Editing a minibinder for a bacterial FKBP-type isomerase

The target is a probable bacterial FKBP-type peptidyl-prolyl cis-trans isomerase: MLKIQKLSIAALMVSAVISGQVFAEDNTFDEKAASYAVGTLMGSQMKDLVDSHKEVIKYDNARILDGLKDALEGKVDVRKDEKIQKTLESIEAKLVAASKAKAESIAKQAKEEGDKFRAEFAKGKDVKTTQSGLMYKIESAGKGDTIKSTDTVKVHYTGKLPNGKVFDSSVERGQPVEFQLDQVIKGWTEGLQLVKKGGKIQFVIAPELGYGEQGAGASIPPNSTLIFDVEVLDVNPKSEK

The starting binder has 68 residues: SFYHFVIVSFFLQIGPENPEARKVFEEFLELERRVEEQERQPPIFKYKSPKDAPVEYFSLLVRMIKIK

The two are predicted to dock like this:
Amino acid sequence: MLKIQKLSIAALMVSAVISGQVFAEDNTFDEKAASYAVGTLMGSQMKDLVDSHKEVIKYDNARILDGLKDALEGKVDVRKDEKIQKTLESIEAKLVAASKAKAESIAKQAKEEGDKFRAEFAKGKDVKTTQSGLMYKIESAGKGDTIKSTDTVKVHYTGKLPNGKVFDSSVERGQPVEFQLDQVIKGWTEGLQLVKKGGKIQFVIAPELGYGEQGAGASIPPNSTLIFDVEVLDVNPKSEK
Amino acid sequence: SFYHFVIVSFFLQIGPENPEARKVFEEFLELERRVEEQERQPPIFKYKSPKDAPVEYFSLLVRMIKIK
């Protein structure tokens, strides 16, 4: 009697536990789903890497998966395998060479476009060129004291490439920019001293007076000519800081 | 980002006391800072912009994994 009751109670408890686990969906950790989620997280990052190299290296996704599997299983350690490290070095060499070749091609094209633009700009009415090669056109001279390179100036500006593409604009952001004049590119440092507070001036800045062969991020290629329209809103002498 | 996760992971695996790993890690942090500064600052300022950040990140990763 008692042994039969204990067995029946145990069988009911086992059935309830199994049934509860079957129906207790969000209360149990699903290790297979978690494993898949981790795989997709890493796979998405690997896809971004593969896509960023695709113009230089055509990876084989099946072989990437083979390498991932071997590493997960401990069959290979990238820090100890000299052959894998040498292969990674050869990938780096291809990426560096392609990056350099692309930068040289972009720099050549930017130089040619900029040289052409400056040649045409120089023909313009009211265009002046300084001894440094800065080209400018004053729309309004402004009033007050001569701006010095140590002054803090507040401006609105729009910067363009020779093809008319805007790479930066304080006007589009709706917020003026304030800076010490000797902390900006050479063409700005020289050019803003040509006007006074309230002045409006257009600069055409050869690469030597701008970012040269380095360029500036994705927006300003190496050897770019820069076009700026600048309005001086305020000037604060250094001694007032 | 992928490079931040992977480079930090290898740095910790090698050990932060390793002077070669620390140097690579410091160069990685400086590259991240320069990339962030480039995105935040108007391009009229004097600063040294990264030439090709994805390639520079990969080079730092290769240097990190080669440390013995």
């Amino acid at each position: 009697m008692l042994k039969i009751q204990k067995l029946s109670i145990a069988a009911l408890m086992v059935s309830a536990v199994i049934s509860g686990q079957v129906f207790a969906e969000d209360n149990t950790f699903d290790e297979k789903a978690a494993s898949y989620a981790v795989g997709t997280l890493m796979g998405s990052q690997m896809k971004d890497l593969v896509d960023s190299h695709k113009e230089v290296i055509k990876y084989d996704n099946a072989r990437i998966l083979d390498g991932l599997k071997d590493a997960l299983e401990g069959k290979v350690d990238v820090r100890k395998d000299e052959k894998i490290q040498k292969t990674l070095e050869s990938i780096e060499a291809k990426l560096v060479a392609a990056s350099k070749a692309k930068a040289e091609s972009i720099a050549k094209q930017a130089k040619e476009e900029g040289d052409k633009f400056r040649a045409e700009f120089a023909k313009g009415k009211d265009v002046k060129t300084t001894q440094s090669g800065l080209m400018y056109k004053i729309e309004s001279a402004g009033k007050g004291d001569t701006i010095k390179s140590t002054d803090t100036v507040k401006v609105h500006y729009t910067g363009k490439l020779p093809n008319g593409k805007v790479f930066d604009s304080s006007v589009e952001r709706g917020q003026p920019v304030e800076f010490q004049l000797d902390q900006v590119i050479k063409g700005w440092t020289e050019g803003l001293q040509l006007v006074k507070k309230g002045g409006k001036i257009q600069f055409v800045i050869a690469p030597e007076l701008g970012y040269g062969e380095q360029g500036a991020g994705a927006s300003i290629p190496p050897n770019s000519t820069l076009i700026f329209d600048v309005e001086v809103l305020d000037v604060n002498p250094k001694s007032e800081k | 980002s992928f490079y931040h996760f992977v480079i930090v992971s290898f740095f910790l695996q090698i050990g932060p006391e390793n002077p070669e790993a620390r140097k690579v890690f410091e160069e990685f942090l400086e590259l991240e800072r320069r990339v962030e500064e480039q995105e935040r600052q108007p391009p009229i300022f004097k600063y040294k912009s990264p030439k090709d950040a994805p390639v520079e990140y990969f080079s730092l990763l290769v240097r990190m994994i080669k440390i013995k």

The site has two parts. Binder loop residues 43 to 46 reach into a largely aromatic pocket lined by target Y157, F167, F179, V184, W188, Y211 and F228. The binder's first and third helices lie against a mostly helical surface that includes target M42, Q45, L49, H53, R79 and L88 to S99. All structures and changes in binding described here come from computation, not measurement. Edits always refer to the binder, and each mutant is compared with the incumbent, the best design so far.

1. What happens with Q38I in helix 2, P42A in the loop, and F58A and S59Q in helix 3? Result: computed binding drops sharply. The mutant cannot be placed reliably, so its contacts are unknown. In the incumbent, F58 rests against target H53, I91, E92 and L95, and S59 hydrogen-bonds to target E92. Alanine would leave that patch largely uncovered, although any of the edits could contribute.

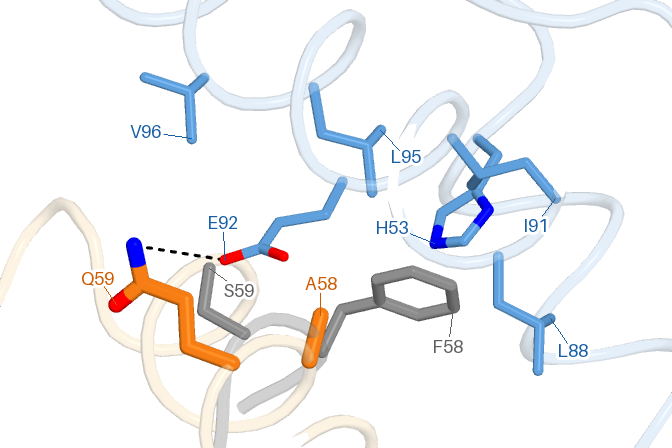
F58A and S59Q near target H53, I91, E92 and L95, with old side chains gray, new ones orange and target residues blue. Each close-up shows one of several predicted models, with close polar atoms joined by dashes; the text follows the consensus of the predictions, so the two can differ.

2. How do the loop edits S49P and P50V fare? Result: the modelled interaction gets stronger, and this mutant becomes the incumbent. Position 49 trades a hydrogen bond to the backbone of target G217 for packing against target Q214, and binder F45 gains contact with target V177. Position 50 makes no lasting contact before or after. Moving the proline may set the loop in a more suitable shape.

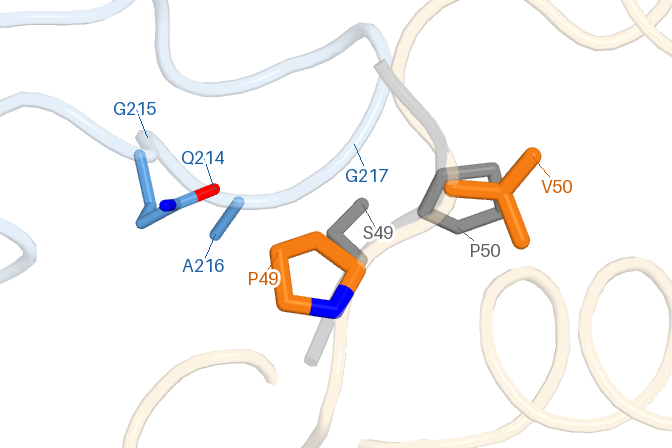
S49P and P50V beside target Q214 to G217.

3. What about P43L and Y47H, also in the loop? Result: computed binding is essentially unchanged, and the incumbent stays. Like proline, L43 lies against target F167 and I220, but its backbone can donate a hydrogen bond and now bonds to target D168. H47 leans on target Y211, while binder Q38 loses target G217. These gains and losses may cancel.

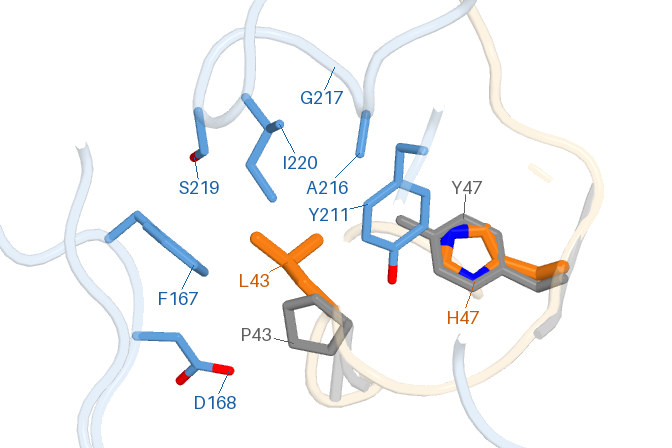
P43L and Y47H among target F167, D168, Y211 and I220.

4. Can leucine stand in for phenylalanine, with F5L in helix 1 and F58L in helix 3? Result: the pair is predicted to destabilize the complex greatly. L5 leaves target M42 for target A10 and A11. L58 keeps target E92 but loses H53, I91 and L95. Leucine is hydrophobic too, but it may lack the reach and flat face needed to span that patch.

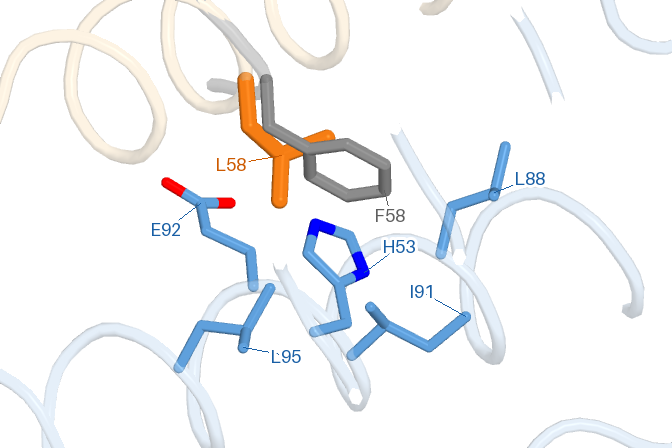
F58L with target H53, L88, I91, E92 and L95.

5. What follows from F2A and V8A in helix 1, Y47V in the loop and S59G in helix 3? Result: the modelled interaction holds about level, so the incumbent remains. A2 loses target L49 and the hydrogen bond to target Q45, but touches Q45 and D48. G59 gives up the hydrogen bond to target E92, and positions 8 and 47 had little contact to lose. The lost contacts seem dispensable, or are offset by new ones such as binder F58 with target L88.

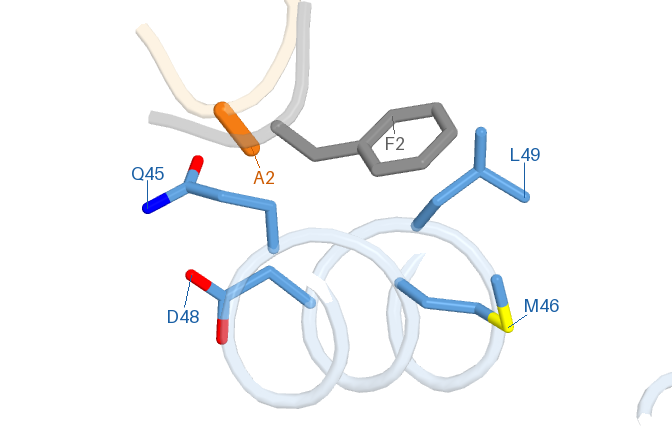
F2A near target Q45, M46, D48 and L49.

6. How does the complex respond to F5E, D52A and F58K? Result: computed binding falls steeply. No dependable binding arrangement emerges. The edits put charges where phenylalanines covered target M42 and the patch around target I91 and L95, and remove the side chain that hydrogen-bonded to target S99. The cost of burying charge is a plausible cause.

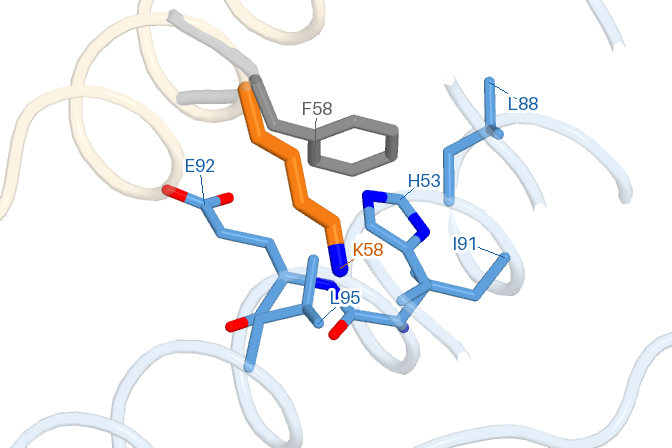
F58K laid onto the earlier design's pose, near target H53, I91, E92 and L95.

7. What do I44L and Y47N in the loop do alongside V55M in helix 3? Result: the modelled interaction gets much weaker. I44 sat among target Y157, F179, V184, W188 and F228, its backbone bonded to that of target I185. Of these, L44 keeps only Y157, while bonding to target Y211. M55 retains target L95 and V96, and N47 makes no stable contact. The pocket probably distinguishes shapes, since leucine and isoleucine differ only in branching.

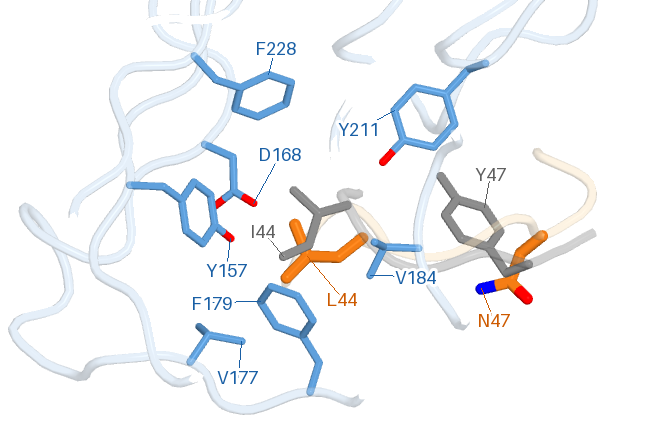
I44L and Y47N near target Y157, F179, V184, Y211 and F228.

8. What is the effect of S1V and F2Y at the N-terminus, with K66Y in helix 3? Result: a large destabilization of the complex is predicted. V1, like serine, only grazes target Q45. Y2 loses target L49 and the hydrogen bond to Q45, but so did A2 in mutant 5, with no net cost. Y66 replaces a salt bridge to target E89 with a neutral hydrogen bond, making the lost charge pair a reasonable suspect.

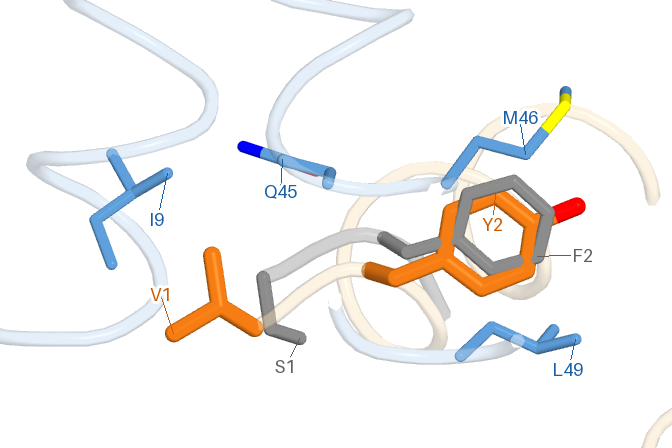
F2Y and S1V near target Q45, M46 and L49.

9. What if F2Y comes with Q38Y in helix 2 and P42K in the loop? Result: computed binding goes down. Y2 touches both target Q45 and L49 this time, and Y38 adds a hydrogen bond to the backbone of target A216. However, K42 brings a positive charge up against target R173, which P42 only brushed, and binder F45 loses target V177. Repulsion or the loss of proline's rigidity may outweigh the gain.

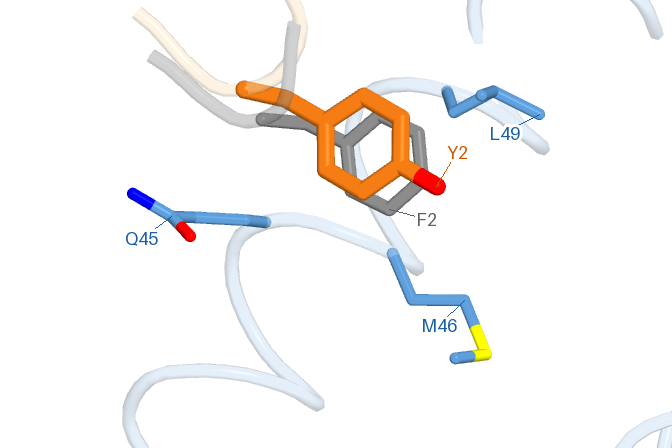
F2Y beside target Q45, M46 and L49.

10. Where do F10W in helix 1 and F58D in helix 3 lead? Result: they are predicted to destabilize the complex severely. The mutant's position on the target is uncertain. Tryptophan adds bulk where F10 met target V78 and R79, and aspartate would put a negative charge beside target E92 and nonpolar I91 and L95. Either could be responsible.

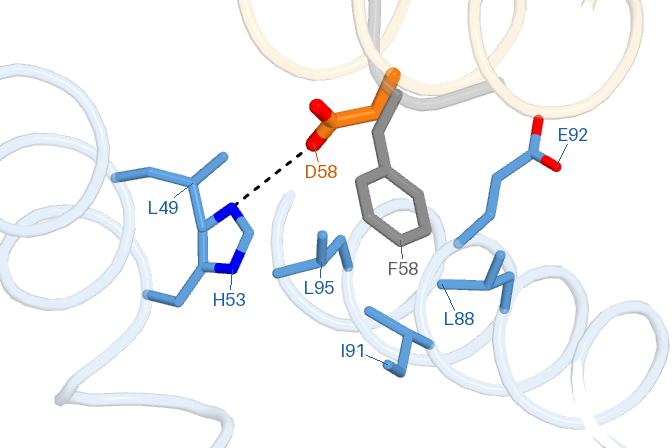
F58D with target H53, I91, E92 and L95.

11. How about P43Y and K51N in the loop, plus I65V and I67V near the C-terminus? Result: computed binding goes up, making this mutant the incumbent. Y43 keeps proline's contacts, extends to target A216 and S219, and adds a backbone hydrogen bond to target D168. N51 bonds to the backbone of target Q214 and G217, where lysine only leaned on Q214. V65 settles closer to target V78, R79 and Q85, and V67 preserves the backbone bond to R79. Broader packing and new hydrogen bonds may share the credit.

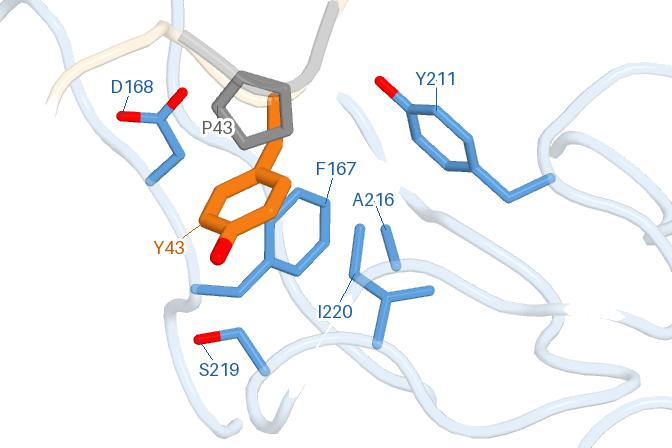
P43Y among target F167, D168, Y211, A216, S219 and I220.

12. What comes of P42E, Y43G, V55A and V67L? Result: the modelled interaction weakens greatly. E42 forms a salt bridge with target R173, and L67 still bonds to target R79. But G43 keeps only its backbone bonds, A55 loses target V96, and binder N51 loses its hydrogen bonds. A favorable charge pair apparently cannot make up for the lost packing and a loop that is probably more flexible.

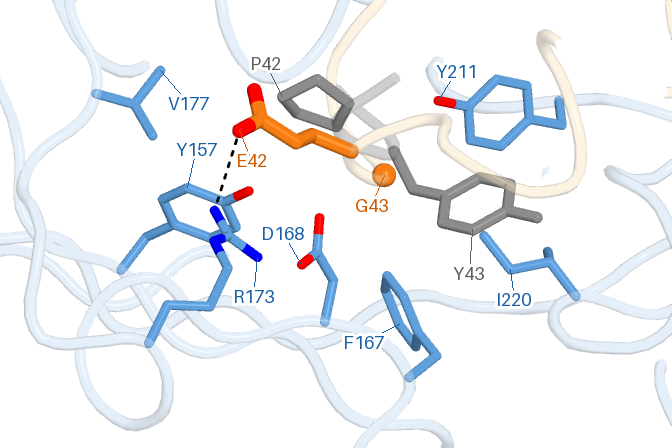
Y43G and P42E near target F167, D168, R173, Y211 and I220.

13. How does a mutant with S1N, N51D, S59T and M64R behave? Result: computed binding is far lower. There is no trustworthy pose to inspect. Aspartate cannot donate hydrogen bonds from its side chain, as N51 may do to the backbone of target Q214 and G217. R64 could also repel target R79, which methionine just skimmed. Both explanations are tentative.

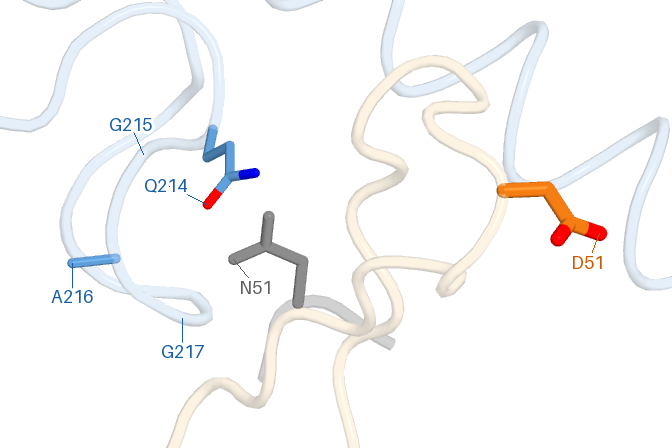
N51D laid onto the earlier design's pose, beside target Q214 to G217.

14. What changes with V8T and Q13E in helix 1 and A53P in helix 3? Result: these edits are predicted to stabilize the complex and pass into the new incumbent. Q13 hardly reached target R79, whereas E13 forms a salt bridge with it, despite the like charge of target D77 nearby. T8 and P53 stay off the target, and binder N51 loses its bond to target G217. The salt bridge may help, as may a proline that steadies the start of helix 3.

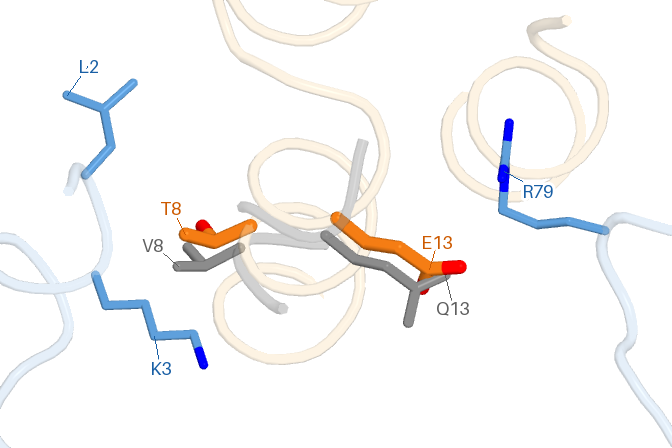
Q13E and V8T with target L2, K3 and R79.

15. What do H4Y, T8A, I44V and M64W bring? Result: the modelled interaction becomes much weaker. The shorter V44 keeps the backbone bond to target I185 but no longer reaches target Y157 or F179. Y4 picks up target K6, A8 and W64 make no steady contact, and binder F10 slips off target V78 and R79. An underfilled pocket and a displaced helix 1 could both contribute.

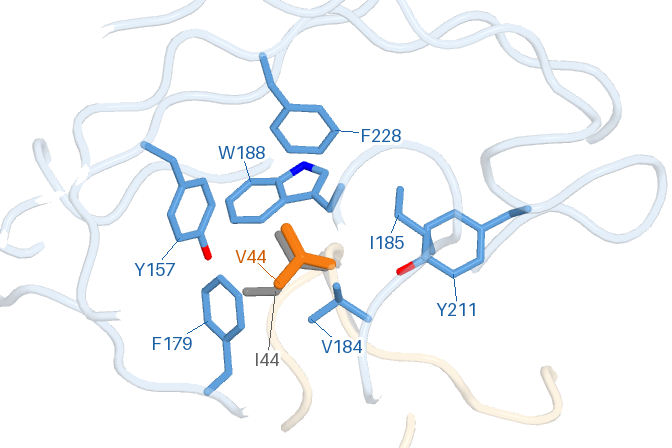
I44V among target Y157, F179, V184, I185, W188 and F228.

16. What happens with F10L in helix 1, K23E in helix 2 and Y47F in the loop? Result: computed binding barely moves, and the incumbent is kept. L10 loses target V78 but holds R79, and position 23 stays clear of the target. F47 lies against target Y211 and A216 just as tyrosine did, suggesting that the hydroxyl matters little.

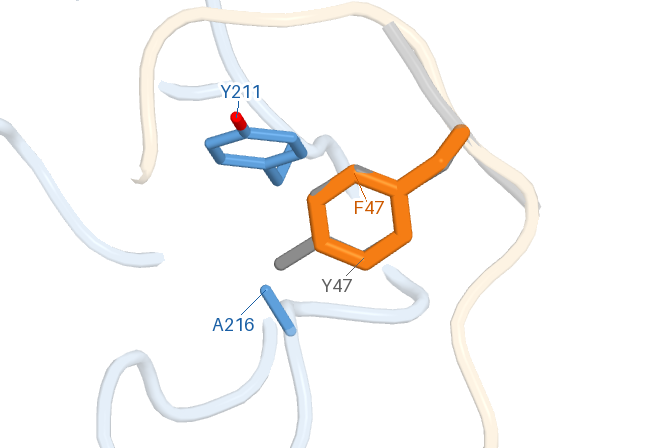
Y47F beside target Y211 and A216.

17. How do Y3I, F5L, I44V and S59T work together? Result: the mutant is predicted to destabilize the complex. I3, L5 and T59 keep their predecessors' contacts with target L49, M42 and E92, respectively. V44 retains target Y157 this time but again misses F179, and binder F45 loses target V184. Looser pocket packing is the likeliest explanation.

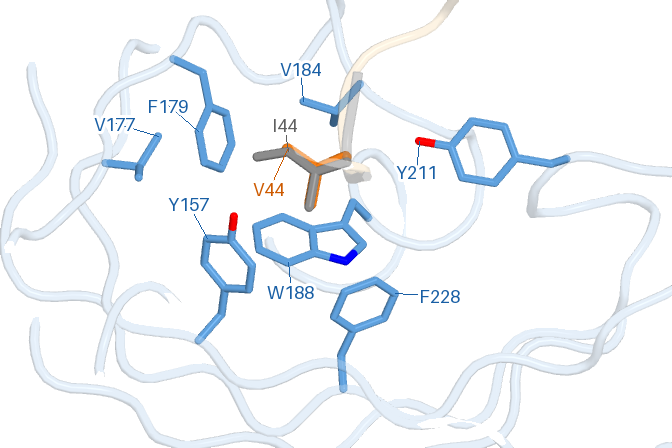
I44V with target Y157, F179, V184, W188 and F228.

The best design is mutant 14, which carries V8T, Q13E, P43Y, S49P, P50V, K51N, A53P, I65V and I67V. Its interface is modelled with confidence, and it is predicted to bind far more strongly than the starting binder: SFYHFVITSFFLEIGPENPEARKVFEEFLELERRVEEQERQPYIFKYKPVNDPPVEYFSLLVRMVKVK

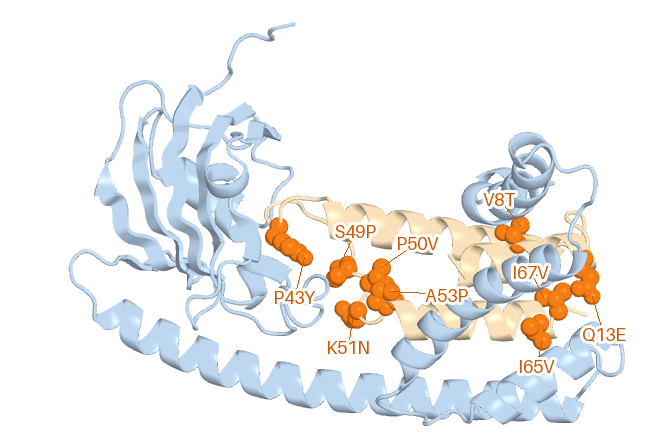
The final complex, with the target pale blue, the binder pale orange and side chains that differ from the start as orange spheres.

The predictions favor two hydrophobic anchors on the binder: isoleucine at 44, filling the target's aromatic pocket, and phenylalanine at 58, spanning target H53, I91, E92 and L95. Every mutant that replaces either has weaker computed binding, though always with other edits present. Around the pocket, the favored binder has a broad aromatic ring at 43, F45 against target F179, and K46 bonded to the target backbone, with prolines at 42 and 49 and a neutral amide at 51. Along the helices, it pairs E13 with target R79 and K66 with target E89, and sets V55 against target L95 and V96. Binder positions 8, 23 and 47 appear more forgiving. The predictions argue against leucine or valine at 44, smaller or charged side chains at 58, glycine at 43, and positive charges facing target R173 or R79.